# Designing a minibinder for D-aminoacyl-tRNA deacylase

The target is a bacterial D-aminoacyl-tRNA deacylase.

Target sequence: MKFLIQKVKNIKIESDLEDVYPNNILLIYIGVGRGDEKKNLEEIVSFLENLQIIDENNKFLRKLKEVKPTLIFISNITLLASFEKGRINFNQALEPKLAKEIYEKLIGIFKKRNYQVFSKEFGSYLEITSTNIGPINFFIEI

Starting binder: SSEEEKEKVQQLFNEAMKLLRKLLKKEMKKAKSKEEKKKIKKKFKKIADELQEAFENGDAEALIKMMASFKAQLQ

Here is the predicted structure of the unmutated complex.
């Protein structure tokens, strides 16, 4: 399962739903791939929670679970892109119905663990404006 | 314990944000123009930032006061 995690402020997401978001959040893109349906989602969330990805004065000393910043989740199939002679394919992406279930279940686990969570519907086409702080961007594959 | 206090502040923040989003939806339904919607979103963004700051400072009392205000406005 692929995660792209950004530290952002002033985020605006154009969608059918008009929302407002606080500053100093983690924006998390999730790519659900083939084989992820066999993985333990509780263990994936526990792994992520124990990562020292919290930026404090250009140092990463605290775990995600120690701060529990506001999280925004977005599904993102392009994280699963493969290229052959410049041509794109999504053969590594899990079947959409299963991927949606896993995406929703993973988000649900974060909510049960008392995180402030925002999410967009699986497969949404979105326009996102934000300021990337740092820039801090993590690519994590589990 | 200190960990219990952090968990309580987190729960208050989560509930405060939930109430704020409900109030935002109520206000947005009453808006008649794009300009009114933009003003409402700007107002609520400032309130969301205040909630975030109170949460980061561990200020449970500020969160509780803001929640009481939101509940009163939700009727």
């Amino acid at each position: 399962m692929k995660f792209l995690i950004q530290k952002v402020k002033n985020i605006k997401i154009e969608s059918d739903l008009e929302d407002v978001y606080p500053n100093n959040i983690l924006l998390i893109y999730i790519g659900v791939g083939r084989g992820d349906e066999k993985k333990n989602l509780e263990e994936i969330v526990s792994f992520l929670e124990n990562l020292q990805i919290i930026d404090e004065n250009n140092k990463f000393l605290r775990k995600l679970k120690e701060v529990k910043p506001t999280l925004i989740f977005i599904s993102n199939i392009t994280l699963l892109a493969s290229f052959e002679k410049g041509r794109i394919n999504f053969n590594q992406a899990l079947e959409p119905k299963l991927a949606k279930e896993i995406y929703e279940k993973l988000i649900g686990i974060f909510k049960k663990r008392n995180y402030q969570v925002f999410s967009k519907e699986f497969g949404s086409y979105l326009e996102i404006t934000s300021t990337n702080i740092g820039p801090i961007n993590f690519f994590i594959e589990i | 314990s200190s960990e219990e206090e952090k968990e309580k502040v987190q729960q208050l923040f989560n509930e405060a944000m939930k109430l704020l989003r409900k109030l935002l939806k109520k206000e947005m339904k009453k808006a008649k123009s794009k300009e009114e919607k933009k003003k409402i979103k700007k107002k609520f963004k400032k309130i969301a930032d205040e909630l975030q700051e109170a949460f980061e400072n561990g200020d449970a009392e500020a969160l509780i006061k803001m929640m009481a205000s939101f509940k009163a406005q939700l009727q």

All structures and outcomes here are computed predictions, with no laboratory measurement behind them.

## 1. Arg21Asn

Q: What does Arg21Asn, in the binder's first helix, do to the starting design?

A: The variant ranks far higher and becomes the current lead. Arginine forms a salt bridge with target Asp19 and rests on target Phe118. Asparagine instead sits against target Asp19 and Val20 and hydrogen-bonds to the latter's backbone. Binder Phe13, Met17 and Leu20 also gain contacts with target Pro22, Tyr21 and Val20, respectively, suggesting that the shorter side chain lets the helix settle against this loop.

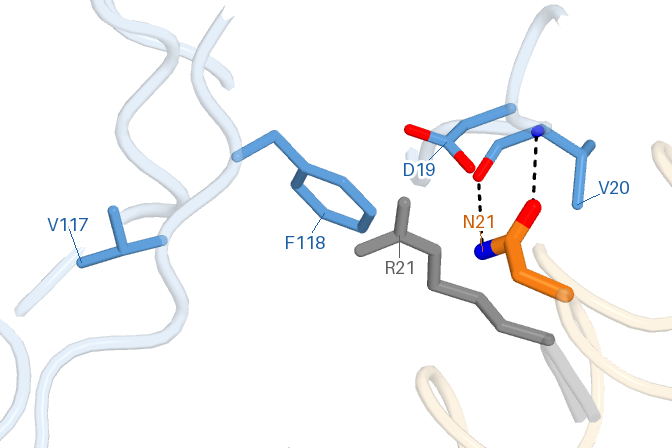
Arg21Asn, with the old side chain gray, the new one orange, and target Asp19, Val20, Val117 and Phe118 blue. Throughout, dashed lines are the polar contacts of just the one model drawn; some don't hold up in repeat predictions, and the text doesn't count them.

## 2. Asn14Val

Q: How does Asn14Val, two turns earlier in that helix, fare?

A: Computed binding goes down sharply, so asparagine stays. Its hydrogen bonds reach both the backbone and side chain of target Asn114, and its own backbone bonds to target Gln116. Valine only leans on target Gln116, apparently too little to replace those bonds.

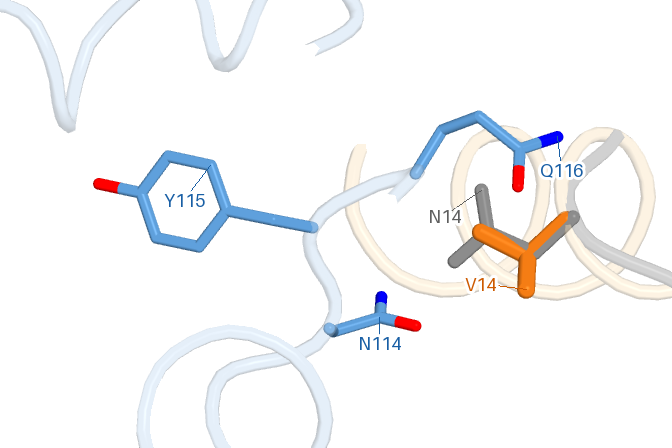
Asn14Val beside target Asn114, Tyr115 and Gln116.

## 3. Phe13Tyr

Q: What happens when Phe13Tyr adds a hydroxyl to the first helix?

A: This variant ranks lower and is set aside. Phenylalanine lies against target Pro22, whereas tyrosine contacts and hydrogen-bonds to target Gln116. Binder Met17 also loses touch with target Tyr21. The nonpolar contacts may be worth more than the added polar ones.

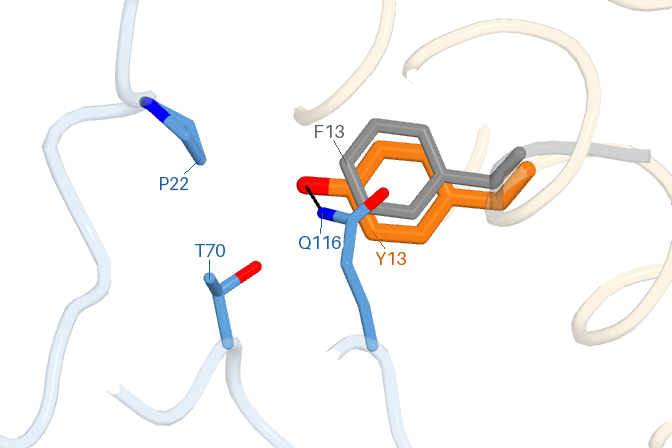
Phe13Tyr with target Pro22, Thr70 and Gln116.

## 4. Asn14Tyr

Q: What is the effect of an aromatic ring in the first helix, through Asn14Tyr?

A: It ranks far lower than the current lead and is dropped. Asparagine bonds to target Asn114 and Gln116, but with tyrosine the binder cannot be placed reliably. The ring may be too bulky, though there are no dependable contacts to confirm this.

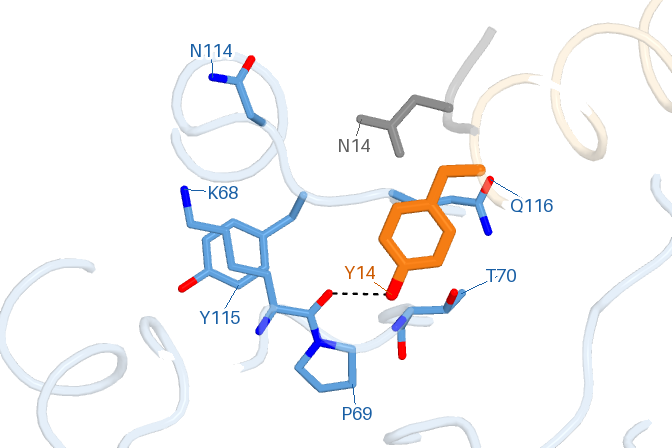
Asn14Tyr near target Lys68, Asn114, Tyr115 and Gln116.

## 5. Leu20Arg

Q: How does the design respond to Leu20Arg, a new charge in the first helix?

A: Computed binding goes down steeply, and leucine is retained. Leucine makes a hydrophobic contact with target Val20, while the arginine variant has no trustworthy docked arrangement. A long, charged side chain is plausibly a poor partner for valine.

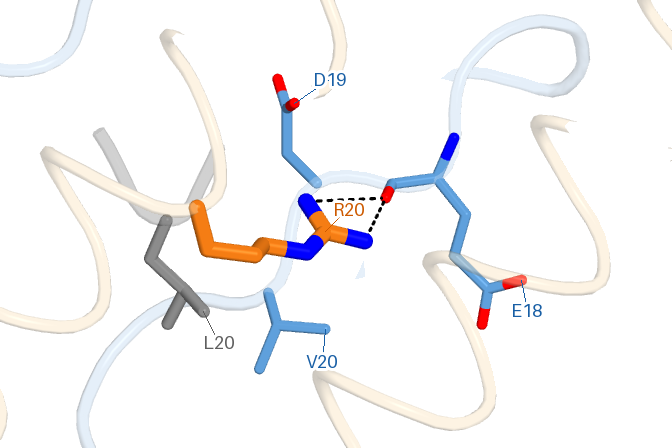
Leu20Arg alongside target Glu18, Asp19 and Val20.

## 6. Asn14Ile

Q: Where does Asn14Ile, in the first helix, rank?

A: It ranks about level with the current lead, which keeps asparagine. The hydrogen bonds disappear, but isoleucine nestles against target Asn114, Tyr115 and Gln116, and binder Gln10 gains a bond to the backbone of target Asn114. This broader contact may compensate in a way the smaller valine cannot.

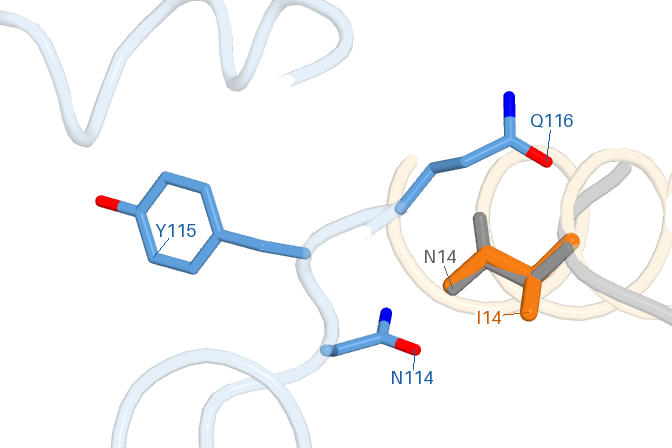
Asn14Ile with target Asn114, Tyr115 and Gln116.

## 7. Asn21His

Q: What if Asn21His swaps this first-helix amide for a polar ring?

A: The variant ranks far lower and is not kept. Asparagine's bond to the backbone of target Val20 gives way to an uncertain placement of the binder. Histidine can also form hydrogen bonds, so its size or geometry may be the obstacle.

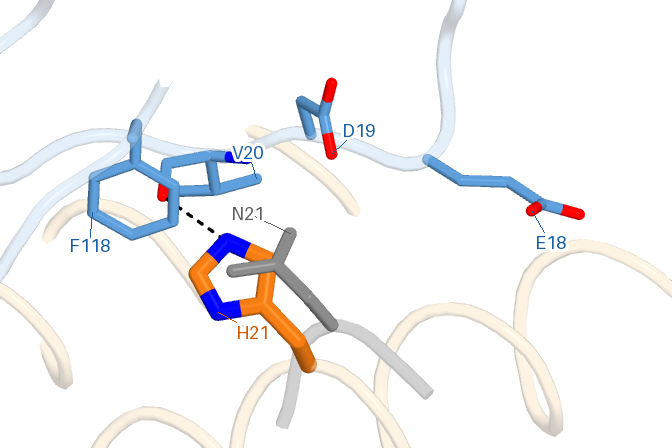
Asn21His near target Glu18, Asp19, Val20 and Phe118.

## 8. Leu20Gly

Q: What comes of removing a first-helix side chain with Leu20Gly?

A: Computed binding goes far down, so leucine remains. Glycine has no side chain to lay against target Val20, and the predicted complex is unreliable. It may also loosen the helix, but together with the arginine result, this suggests a need for hydrophobic bulk.

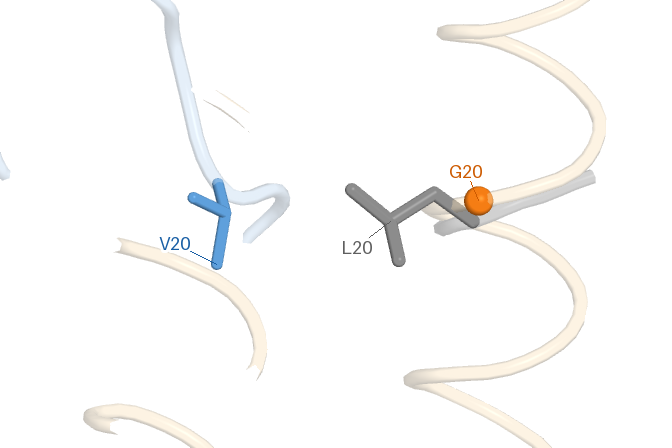
Leu20Gly next to target Val20.

## 9. Asn21Glu

Q: How does Asn21Glu, an acidic mutation in the first helix, compare?

A: It ranks much lower, leaving the current lead unchanged. Asparagine fits against target Asp19 and Val20, whereas glutamate yields no convincing complex. Repulsion from target Asp19 is a possible cause, as is the extra length.

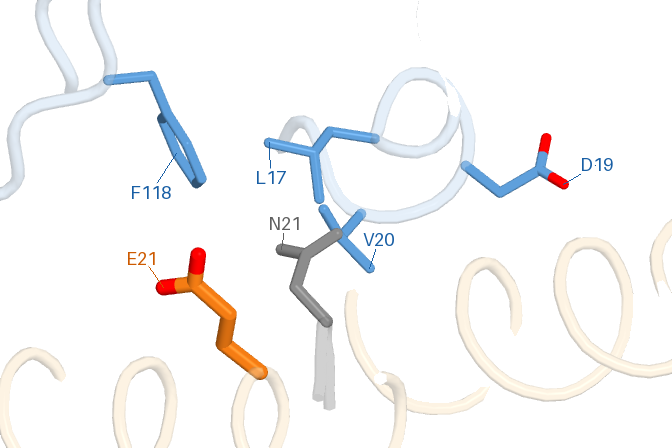
Asn21Glu with target Leu17, Asp19, Val20 and Phe118.

## 10. Phe55Lys

Q: What does Phe55Lys do in the binder's second helix?

A: Computed binding goes up, and this variant becomes the current lead. Phenylalanine has no lasting contact with the target, while lysine hydrogen-bonds to the backbone of target Val67 and Lys68. Its amine probably suits carbonyls exposed where a target helix ends. Binder Phe44 and Gln52 also gain contacts with target Val20 and Asn23, respectively.

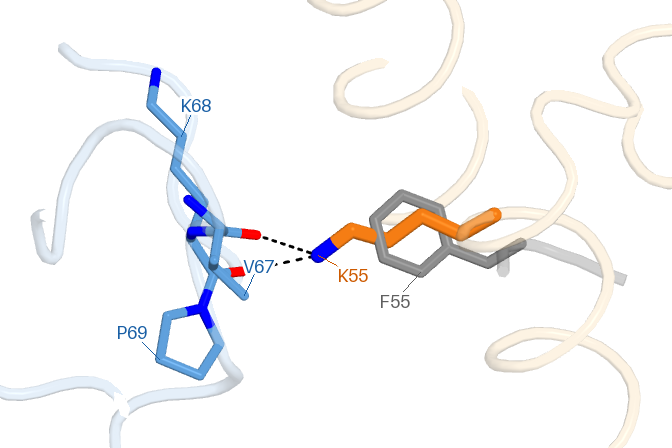
Phe55Lys beside target Val67, Lys68 and Pro69.

## 11. Lys18Asn

Q: What follows from Lys18Asn in the first helix?

A: The ranking hardly moves, and lysine stays. Lysine only grazes target Gln116, while asparagine hydrogen-bonds to it. However, binder Lys41 loses a salt bridge with target Glu18, which may cancel the gain.

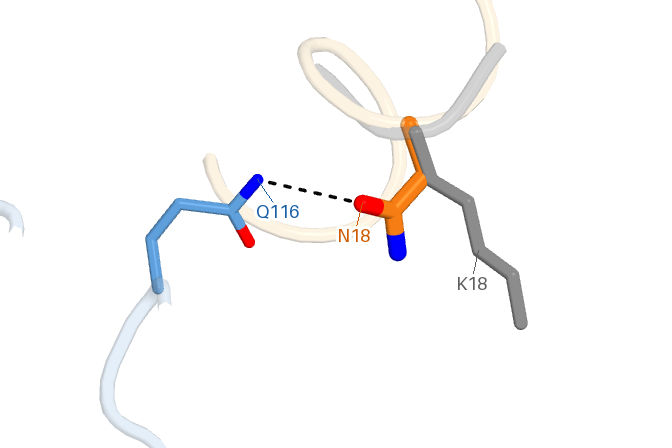
Lys18Asn next to target Gln116.

## 12. Lys55Gln

Q: How does Lys55Gln, which removes a second-helix charge, fare?

A: This variant ranks far lower, so lysine is kept. Glutamine merely brushes target Val67, forfeiting the backbone bonds to it and target Lys68. Binder Lys41, Phe44 and Asp49 also lose interactions, although binder Gln52 gains some. Lysine's reach, charge or both seem to matter.

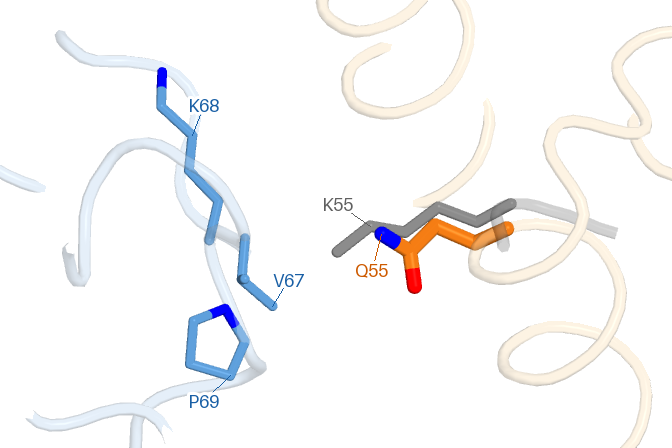
Lys55Gln with target Val67, Lys68 and Pro69.

## 13. Lys6Asn

Q: What about Lys6Asn, near the start of the first helix?

A: Computed binding holds about steady, and the mutation is not adopted. Lysine bonds to the backbone of target Glu66 but sits near the positive charge of target Arg62. Asparagine does neither, so losing an attraction and a repulsion may even out.

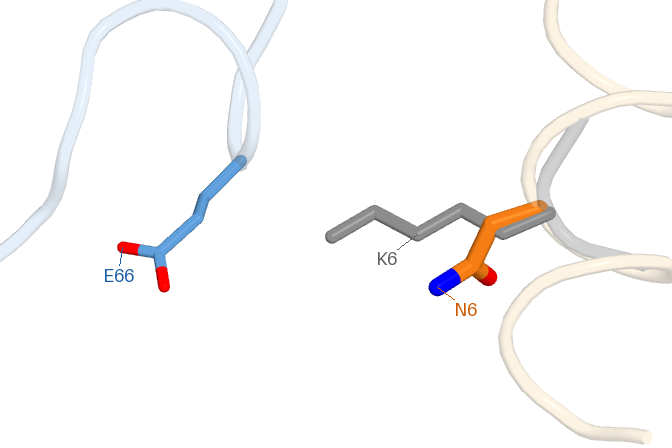
Lys6Asn near target Glu66.

## 14. Met17Ile

Q: What happens when Met17Ile puts a branched side chain midway along the first helix?

A: The variant ranks higher and takes over as the current lead. Isoleucine keeps methionine's contacts with target Pro22 and Gln116 and adds target Phe118. Its compact shape may fit this patch better. Elsewhere, binder Lys41 gains a bond to the backbone of target Glu18, while binder Leu20, Lys45 and Ala48 lose contact with target Val20.

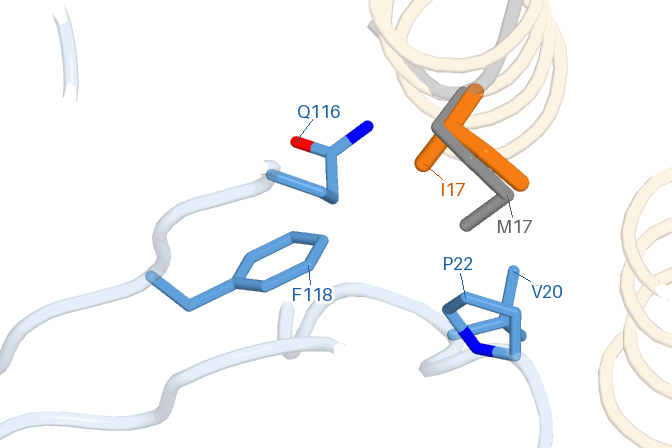
Met17Ile among target Val20, Pro22, Gln116 and Phe118.

## 15. Lys22Ala

Q: What is the effect of shortening a first-helix side chain with Lys22Ala?

A: It ranks about the same, and the current lead stands. Neither side chain consistently touches the target, which probably explains the indifference.

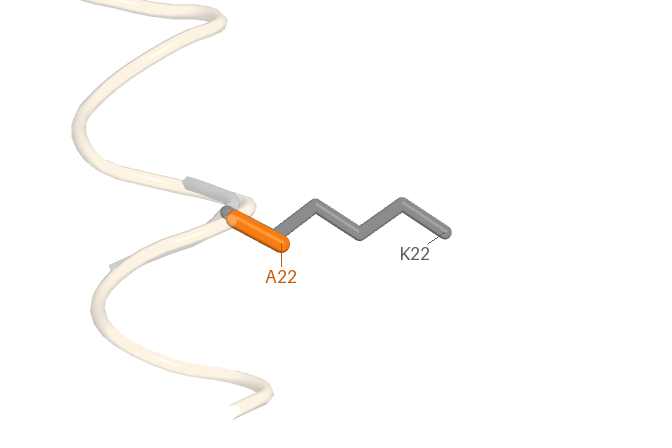
Lys22Ala, with no target residue near enough to be drawn.

## 16. Asn21Lys

Q: How does Asn21Lys, a basic mutation in the first helix, compare?

A: Computed binding goes down, so asparagine remains. Lysine forms a salt bridge with target Asp19 but gives up the backbone bond to target Val20. Binder Lys41 and Phe44 also lose contacts with that loop. As with arginine, pairing charges appears less useful than a close fit to the backbone.

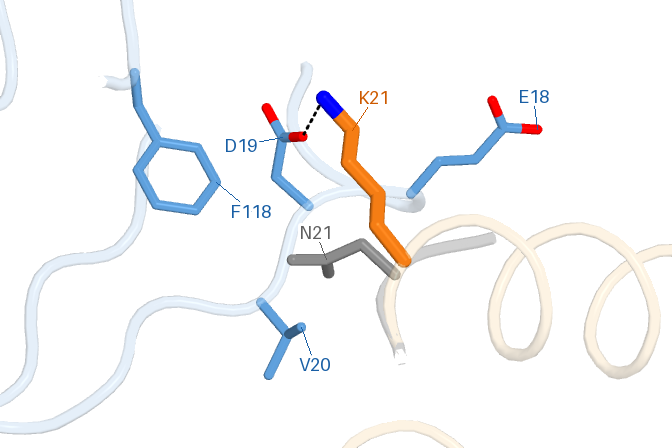
Asn21Lys alongside target Glu18, Asp19, Val20 and Phe118.

## 17. Gln11Ser

Q: Where does Gln11Ser, in the first helix, leave the design?

A: Its rank is essentially unchanged, and glutamine stays. Both residues only skim target Asn114, so there seems little to gain or lose.

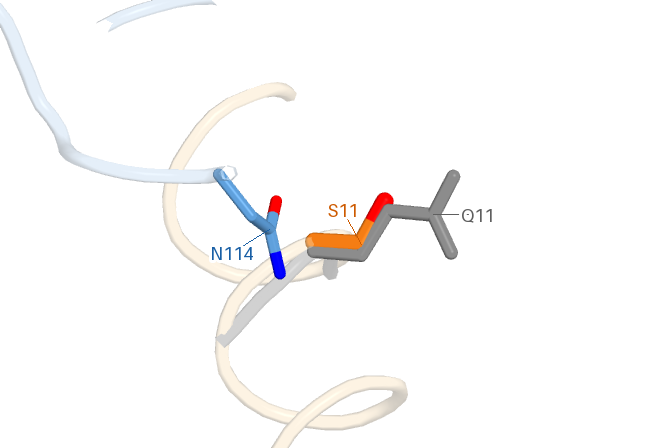
Gln11Ser beside target Asn114.

## The resulting design

The best design carries Arg21Asn + Phe55Lys + Met17Ile and ranks far higher than the start, with a confidently predicted interface.

Final sequence: SSEEEKEKVQQLFNEAIKLLNKLLKKEMKKAKSKEEKKKIKKKFKKIADELQEAKENGDAEALIKMMASFKAQLQ

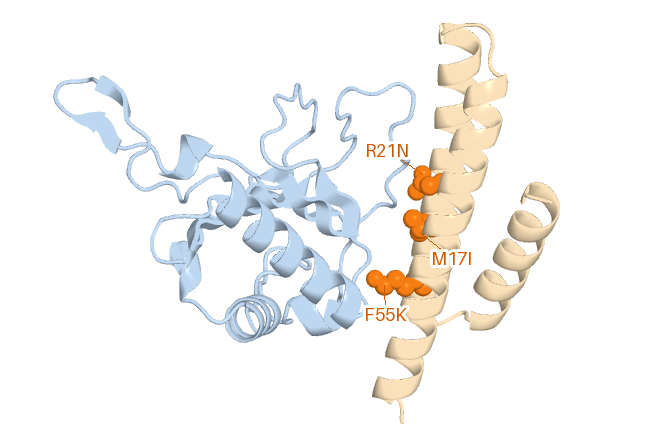
The whole final complex, with the target pale blue, the binder pale orange and the side chains that differ from the start as orange spheres.

## What this target wants from a binder

The predictions favor hydrogen bonds to the target's exposed backbone, arranged around a hydrophobic patch. Binder position 21 does best with a short asparagine bonding to target Val20, and position 55 with a lysine reaching target Val67 and Lys68. Binder Asn14 engages target Asn114 and Gln116, although isoleucine serves about equally well.

At the patch, the predictions favor binder Phe13 and Ile17 against target Pro22 and Gln116, with the isoleucine extending to target Phe118. Binder Leu20 outranks arginine and glycine, though its direct contact later disappears. Positions left untested also line the modelled interface: binder Leu24 and Phe44 cover target Val20, binder Lys45 and Asp49 bond to target Asn23, and binder Glu7 pairs with target Lys68.

On the binder, the predictions disfavor charged residues or histidine at 21, valine or tyrosine at 14, tyrosine at 13, and glutamine or phenylalanine at 55. The mutations tried at 6, 11, 18 and 22 make little difference to computed binding.